A tryptophan, side by side with a tyrosine on one helix, marks the surface considered here, and around this aromatic pair lie aliphatic, amide and acidic side chains. The target is a DUF5071 domain-containing protein from Bacteroidota, possibly represented by a single domain, and the binder is an 85-residue minibinder. All structures and binding outcomes below come from a structure prediction model, and none has been measured in an experiment.

The target sequence is: MQPQLPKHKGDLEAIADLKNYSYEQVKPIVPELLTWLQDLNWPVAGPIALYLQSIAKHITDDIIAILRGQDEVWKYWLVLVFGTNATAPIDPKLLAEFKRIATQPTKAEIAEETQELALEVIKKTKT

The binder starts as: SEARLRRRARSAMRKVDFAHAKEPDYDLSRPEDIAAFLEYLEENEPELYEELEELYEEVADEFESLEEFLHYLVEHFDPASARRQ

Predicted starting complex, target first:
Amino acid sequence: MQPQLPKHKGDLEAIADLKNYSYEQVKPIVPELLTWLQDLNWPVAGPIALYLQSIAKHITDDIIAILRGQDEVWKYWLVLVFGTNATAPIDPKLLAEFKRIATQPTKAEIAEETQELALEVIKKTKT
Amino acid sequence: SEARLRRRARSAMRKVDFAHAKEPDYDLSRPEDIAAFLEYLEENEPELYEELEELYEEVADEFESLEEFLHYLVEHFDPASARRQ
């Protein structure tokens, strides 16, 4: 049994069993699964985001690559899903990237409100 | 400023959309579901609830309630960018 990608924005059937797969089973398709978080209004995006949260510690490098990229809306969603709404302690490498956005944001990161979101992540994790 | 308020509203609506995606049984086009969803947020996403209240307080003379404000936001804001339609 192999995990499937959605065929379109509403293809909930293709991903109905996604929650039952381990990271090792989804590893080859993680970059593609992350593309479905480009718009959380898509019906498949919520369930995929919840699954990816459960394996966040394994996909830190994949997340960071997007945070360093040029898709500013996608970056916002990833900070929201994996930072503000993190369900487990945030990997130190990922937290460092959130701290970079919070303290040394690009103009686009400010305009998209991604800096403000990253500041919320830092506030929640201070000790 | 009006531009800053609009950016804050867009960011808040993105947070609402993710929270709603986690609880998709709510139908935010229905007033009863909006009231129930706000109760859910107050219990389970209190920081988001506070953010919505703060936004509402800045425009409270234009709406009768937080429920009416959120209903307006749901009908009039698309938090996703146009490129993803």
């Amino acid at each position: 049994m192999q995990p499937q990608l959605p065929k379109h924005k509403g293809d909930l059937e293709a991903i109905a069993d996604l929650k039952n797969y381990s990271y090792e089973q989804v590893k080859p398709i993680v970059p593609e699964l992350l593309t479905w978080l480009q718009d959380l209004n898509w019906p498949v995006a919520g369930p995929i985001a919840l699954y990816l949260q459960s394996i966040a510690k394994h996909i830190t490098d994949d997340i960071i690559a997007i945070l360093r990229g040029q898709d500013e809306v996608w970056k916002y969603w990833l900070v929201l899903v994996f930072g503000t709404n993190a369900t487990a302690p945030i990997d130190p490498k990922l937290l460092a990237e959130f701290k970079r956005i919070a303290t040394q944001p690009t103009k686009a990161e400010i305009a998209e409100e991604t800096q403000e979101l990253a500041l919320e992540v830092i506030k929640k994790t201070k000790t | 400023s009006e531009a800053r308020l609009r950016r804050r509203a867009r960011s808040a609506m993105r947070k609402v959309d993710f929270a709603h995606a986690k609880e998709p049984d709510y139908d935010l086009s229905r007033p009863e579901d909006i009231a129930a969803f706000l109760e859910y947020l107050e219990e389970n996403e209190p920081e988001l609830y506070e953010e919505l209240e703060e936004l509402y307080e800045e425009v409270a003379d234009e709406f009768e309630s937080l429920e009416e404000f959120l209903h307006y936001l749901v009908e009039h804001f698309d938090p996703a960018s146009a490129r993803r339609q």

Each variant carries one replacement and is compared with the parent sequence, meaning the best design up to that point. The model cannot place the starting binder on the target with confidence, so its residues begin with no assignable partners.

R10Y exchanges an arginine in the binder's first helix, with no known partner, for tyrosine. The replacement is predicted to impair binding and is dropped. The variant's position is also uncertain, leaving no contacts from which to explain the loss.

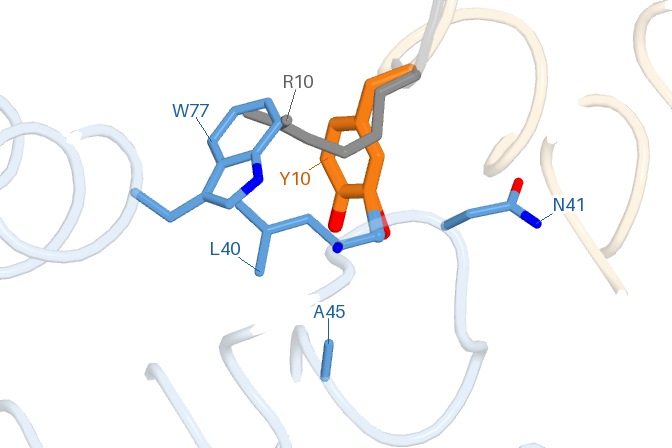
R10Y near target L40, N41, A45 and W77, with the old binder overlaid on the new pose, the old side chain in gray, the new one in orange and target residues in blue. The close-ups each come from a single predicted structure, whose polar contacts are dashed; the description keeps to bonds found in a majority of the models.

K22Y puts a tyrosine further along the same helix, in place of a lysine that likewise has no assigned contact. Predicted binding is impaired, and the lysine stays. Trading a flexible cation for an aromatic ring yields no reliable arrangement of the two chains.

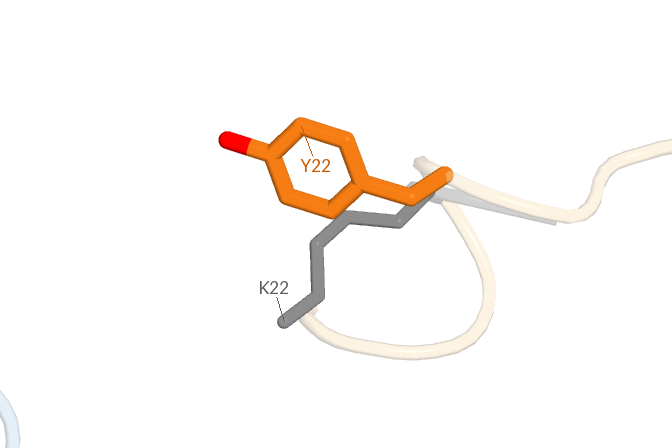
K22Y, with the old binder overlaid on the new pose and no target residue near enough to draw.

P79V replaces a proline, also without a defined partner, in a loop near the binder's C-terminus. This is predicted to impair binding, so the parent sequence stands. Valine allows the backbone more freedom than proline, but with the complex still unresolved the cause is unknown.

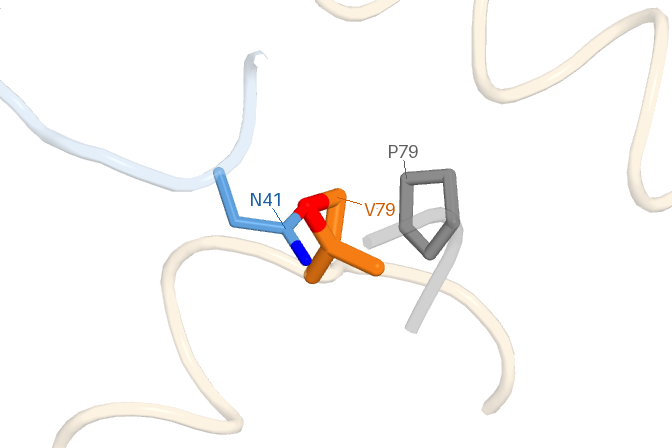
P79V near target N41, with the old binder overlaid on the new pose.

S11A removes the hydroxyl from a first-helix serine whose contacts cannot yet be read. The model predicts impaired binding, and the serine is retained. Alanine generally suits a helix, yet it brings no dependable docking here.

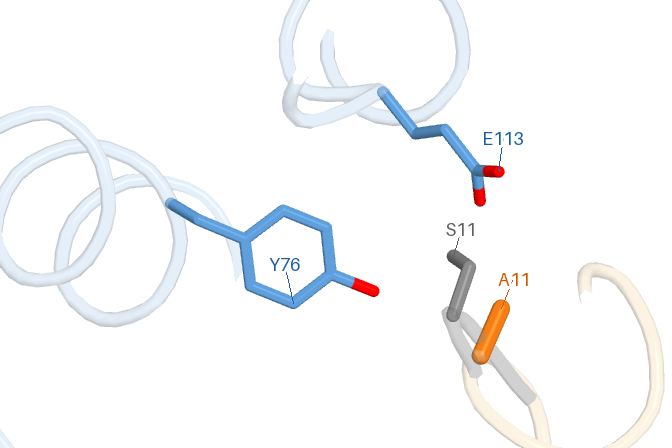
S11A with target Y76 and E113.

S11D gives the same unplaced serine a negative charge. Aspartate too is predicted to impair binding and is set aside. The binder remains without a trustworthy position, so no particular interaction can be blamed.

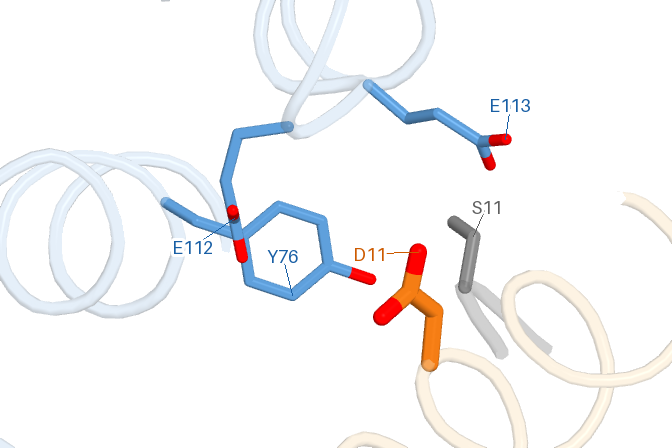
S11D with target Y76, E112 and E113.

A80Y enlarges an alanine of the C-terminal loop that has no assigned partner. It is predicted to improve binding greatly, and this variant becomes the parent sequence. The binder now adopts a defined position, with Y80 lying against the target's helical V73. A broad ring can cover nonpolar surface beyond the reach of a methyl group, which may be what settles the complex. The contacts of other binder residues can now be read as well.

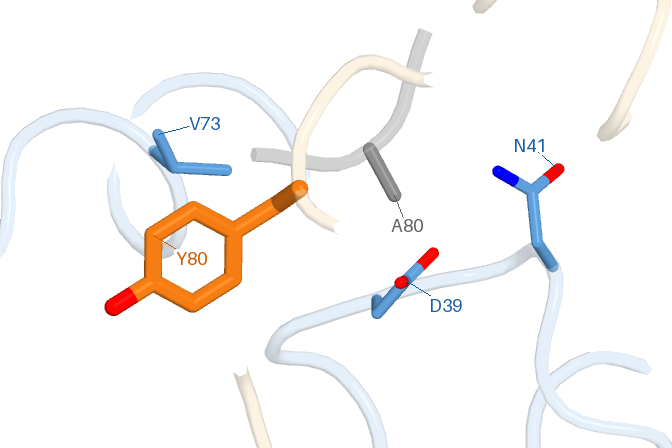
A80Y with target D39, N41 and V73.

R83Y alters the same loop, where the binder's arginine rests against target Q38 and W42 and forms a salt bridge with D71. A large impairment of binding is predicted, and the variant is discarded. The model can no longer dock the binder with confidence. Tyrosine cannot pair with D71 as arginine does, and its rigid ring may fit poorly here, but this variant alone cannot separate the two effects.

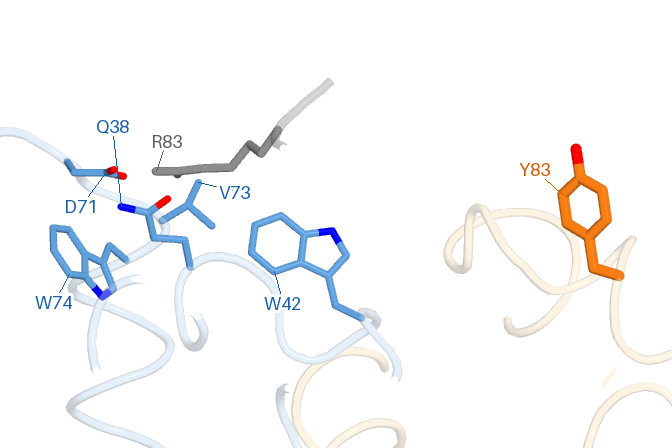
R83Y, overlaid on the earlier design's pose, with target Q38, W42, D71, V73 and W74.

K22L replaces the first-helix lysine, now seen to hydrogen-bond with target N85. Leucine is predicted to impair binding severely and is not kept. The position of the binder again becomes uncertain. Leucine has no side-chain donor for the asparagine's amide, so the lost polar contact is a plausible cause.

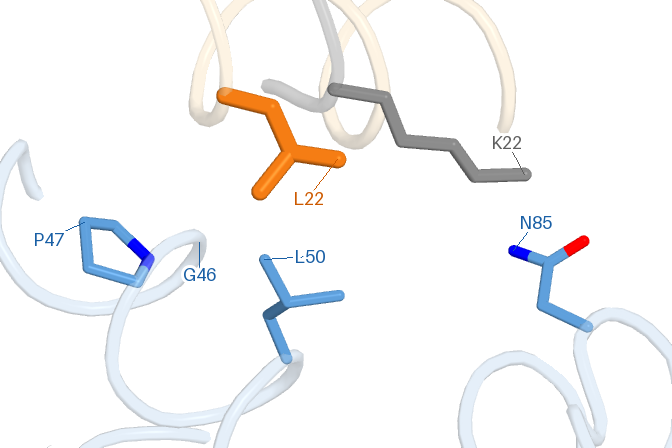
K22L with target G46, P47, L50 and N85.

D17I acts on a first-helix aspartate that only grazes target N41 and W77. The replacement is predicted to improve binding and is carried forward alongside A80Y. I17 settles against target L40, N41 and W77, although the binder's S11 loses its backbone hydrogen bond to Y76 and its close contact with Y76 and E113. A carboxylate is costly to shield from water, whereas a branched hydrocarbon suits a leucine and an indole ring, and this better match probably outweighs the loss.

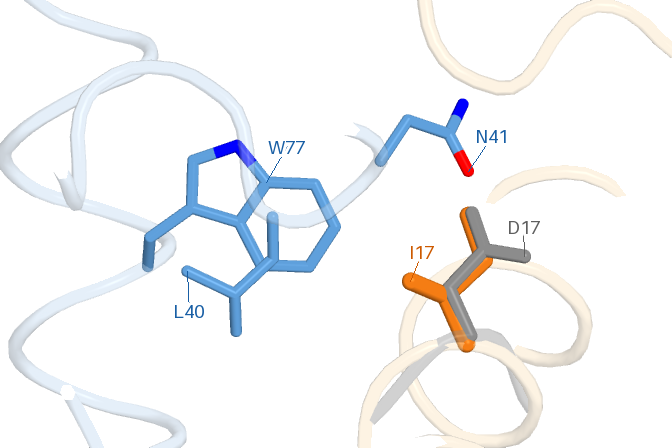
D17I with target L40, N41 and W77.

A21M lengthens a residue one helical turn further on, where alanine makes only glancing contact with target G46 and L50. Binding is predicted to be strongly impaired, so alanine remains. Methionine does reach target L40, G46, A49 and L50, but the binder shifts. Its F18 moves off A49 and L50 and onto L80, and its R7 gives up a salt bridge with E113. The likely reading is that this space has room only for a small side chain, and that overfilling it displaces more valuable contacts.

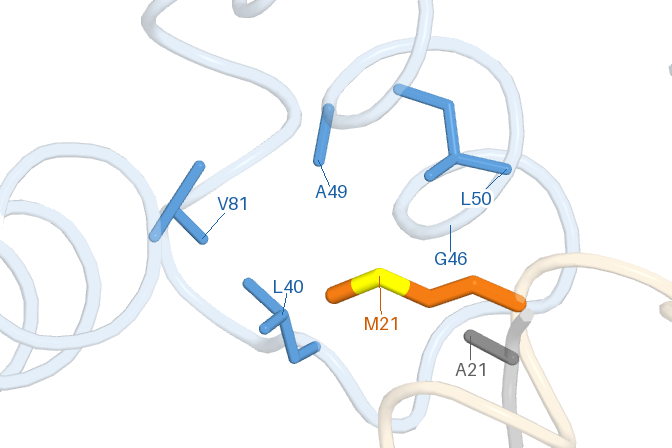
A21M with target L40, G46, A49, L50 and V81.

M13Y changes a first-helix methionine that has no consistent contact with the target. Here the prediction is improved binding, and the variant takes over as the parent sequence. Y13 hydrogen-bonds to N41 in a target loop, while I17 no longer lies against that asparagine. The binder's S11 also regains its backbone hydrogen bond to Y76 and its contact with Y76 and E113. Tyrosine carries a hydroxyl at the end of a rigid ring and is a natural partner for an amide, so both the new bond and a better-seated helix may contribute.

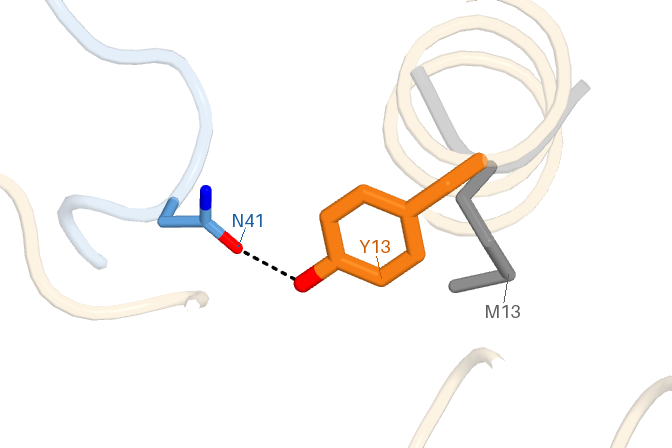
M13Y with target N41.

F18D replaces the first-helix phenylalanine that nestles among target L40, A49, L50, Q53, V81 and N85. It is predicted to impair binding drastically and is rejected. No reliable complex is modelled for the variant. Aspartate is too short to fill this largely nonpolar hollow and brings a charge into it, which suggests that the ring is a central anchor.

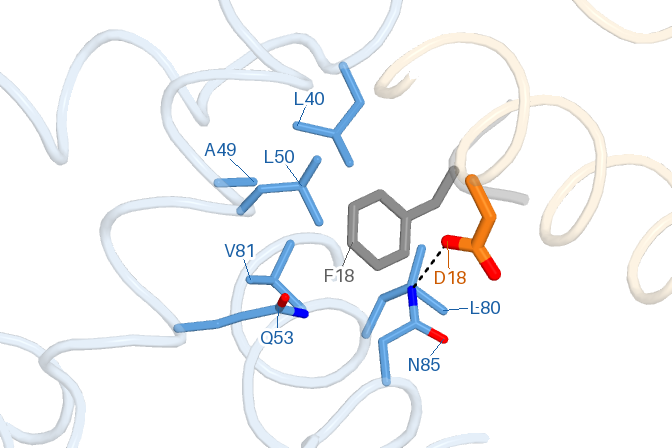
F18D with target L40, A49, L50, Q53, L80, V81 and N85.

E51Y concerns the binder's third helix, where a glutamate lies close to the like-charged target E120. The replacement is predicted to leave binding essentially unchanged, and the parent sequence is kept. Y51 merely brushes target E116, while the binder's R83 loses its contact with Q38 and its salt bridge with D71. Either the repulsion is mild, as it often is between solvated side chains, or its relief is offset by the changes elsewhere.

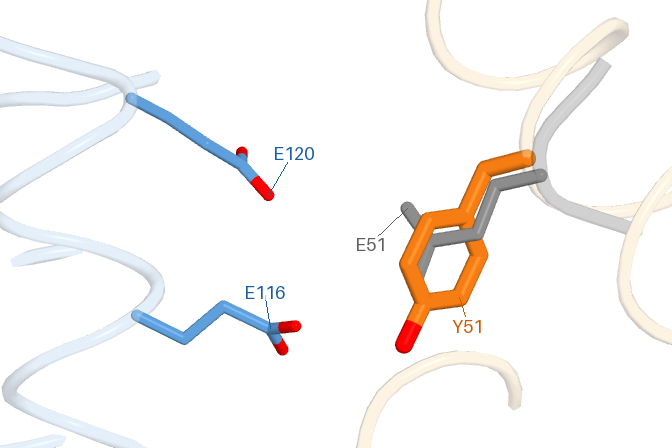
E51Y with target E116 and E120.

R8Y exchanges a first-helix arginine that makes only marginal contact with target E113. The model predicts heavily impaired binding, and R8 is retained. Y8 finds no stable partner, the binder's R7 loses both its contact and its salt bridge with E113, and S11 loses its backbone hydrogen bond to Y76. The arginine's own contact hardly accounts for so large an effect. Its charge may help hold this end of the helix against the acidic part of the target.

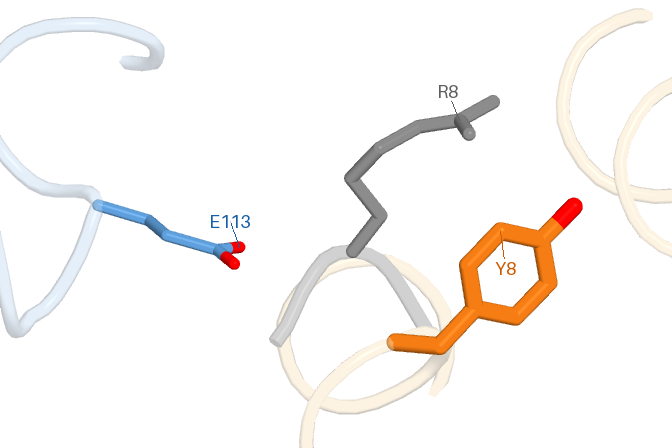
R8Y with target E113.

S81E places a glutamate in the C-terminal loop, where serine lies against target D39. Predicted binding is about the same, and the replacement is not adopted. E81 makes no persistent contact, as might be expected of an acid near an aspartate, and the binder's R83 again lets go of Q38 and D71. That these losses cost so little suggests that this stretch of the loop bears little of the load.

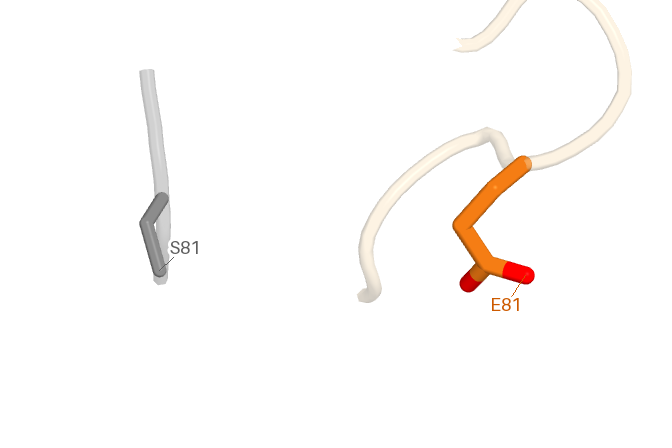
S81E, with the old binder overlaid on the new pose and no target residue near enough to draw.

K22L is next made in the parent sequence that includes I17 and Y13, where the lysine still hydrogen-bonds to target N85. Once more it is predicted to impair binding sharply, and the lysine is kept. L22 has no lasting partner. The binder's I17 regains contact with N41, but F18 comes away from L50 and R83 from Q38. The same result in two backgrounds, together with the earlier K22Y, supports the inference that a long, flexible, charged donor suits this edge of the site.

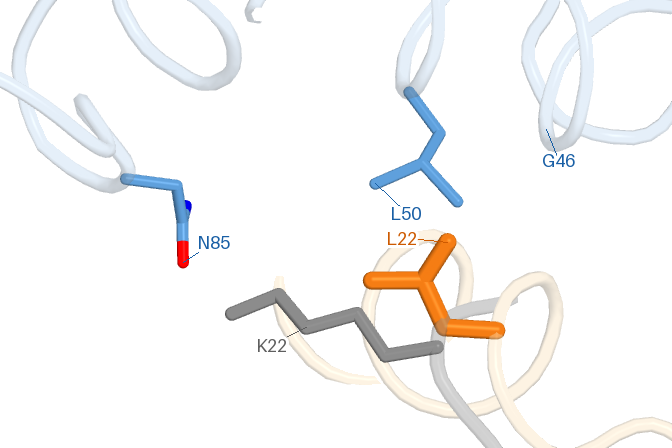
K22L with target G46, L50 and N85.

K15E reverses the charge of a first-helix lysine that forms a salt bridge with target E120. A major impairment of binding is predicted, and the variant is abandoned. E15 holds no steady contact, and the binder moves. Its R10 switches from target E112 to E113, R7 loses E113, and R14 gains contact with L80 and L117. Turning attraction to E120 into repulsion probably pushes the helix out of register, and the new contacts do not compensate.

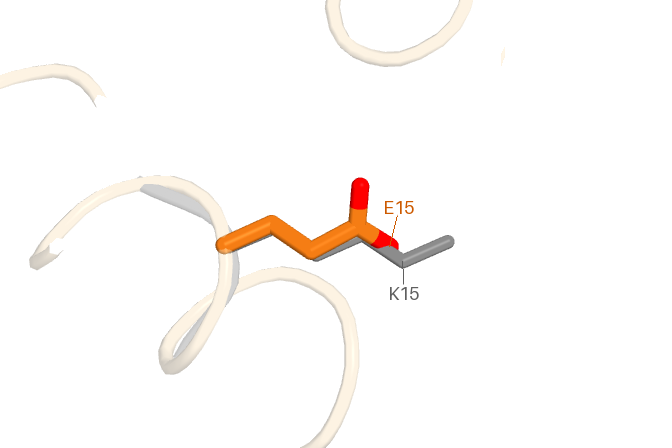
K15E, with the old binder overlaid on the new pose and no target residue near enough to draw.

S11R returns to the first-helix serine, which now sits against target Y76 and E113 and hydrogen-bonds to Y76, with its backbone also taking part. Arginine is predicted to impair binding greatly, so serine stays. R11 forms salt bridges with E113 and E116 and lies along E116, but the interactions with Y76 are gone. The close fit of a small hydroxyl residue seems to be worth more than exposed ion pairs. This agrees with S11A and S11D, although those were made before the binder had a defined position.

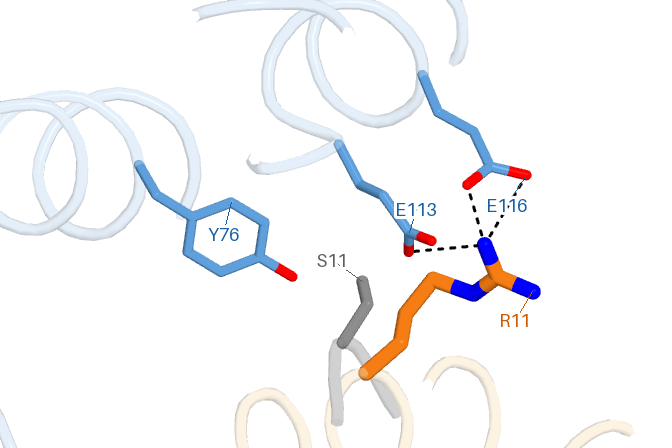
S11R with target Y76, E113 and E116.

R83N shortens the loop arginine, which at this stage rests on target Q38, hydrogen-bonds to its backbone and pairs with D71. No appreciable change in binding is predicted, and the parent sequence is unaltered. N83 has no regular contact with the target, so the arginine's interactions appear dispensable in this background, as E51Y and S81E also imply. The heavy penalty for R83Y may therefore reflect the bulk of the ring, or a greater reliance on this loop in that earlier parent sequence.

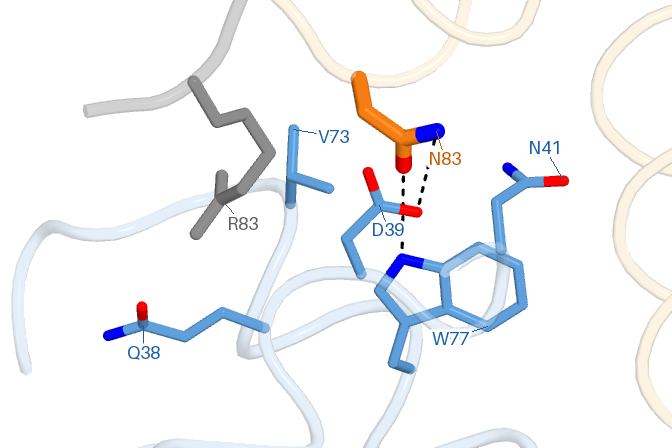
R83N, with the old binder overlaid on the new pose, near target Q38, D39, N41, V73 and W77.

The best design overall combines A80Y, D17I and M13Y. It is predicted to bind far better than the starting binder, and its interface is modelled with confidence.

Its sequence is: SEARLRRRARSAYRKVIFAHAKEPDYDLSRPEDIAAFLEYLEENEPELYEELEELYEEVADEFESLEEFLHYLVEHFDPYSARRQ

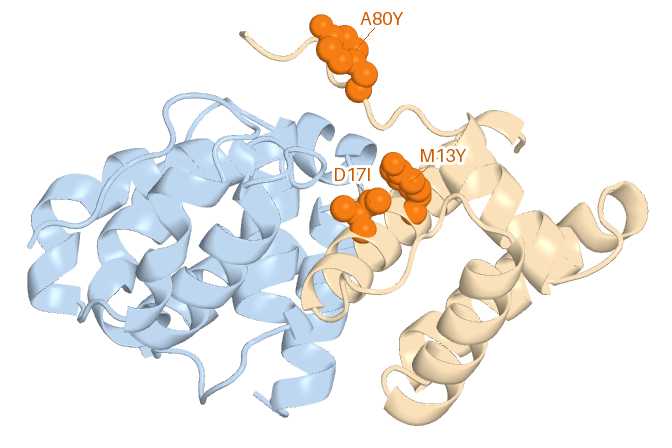
The whole final complex, with the target in pale blue, the binder in pale orange and the side chains that differ from the start as orange spheres.

Against this target, the predictions favor a binder whose first helix presents a nonpolar center flanked by polar and basic residues. The center calls for a large hydrophobic ring at binder position 18, among target L40, A49, L50 and V81, a branched aliphatic residue at 17 against L40 and W77, and a small residue at 21. Around it, the model prefers serine at 11 for target Y76, tyrosine at 13 for N41 and lysine at 22 for N85.

The target's glutamates favor positive charge on the binder. R7 pairs with E113, R10 and R14 with E112, and K15 with E120, while R14 also lies across Y76 and W77. R8 is worth keeping despite its slight direct contact, and the roles of R7 and R14 rest on the modelled structure alone, since neither is varied. In the C-terminal loop, tyrosine at 80 is favored because it first gives the binder a defined position, although its contact with V73 is not among the steady ones in the final complex. Positions 81 and 83, and position 51 in the third helix, each tolerate a replacement without predicted gain.

The predictions argue against an acid at binder positions 15, 17 or 18, a long side chain at 11 or 21, the loss of lysine at 22, and tyrosine at 8 or, in the background tried, at 83. They also warn against judging a replacement by the contacts it adds, because on this surface a side chain can gain partners while the complex as a whole is predicted to weaken.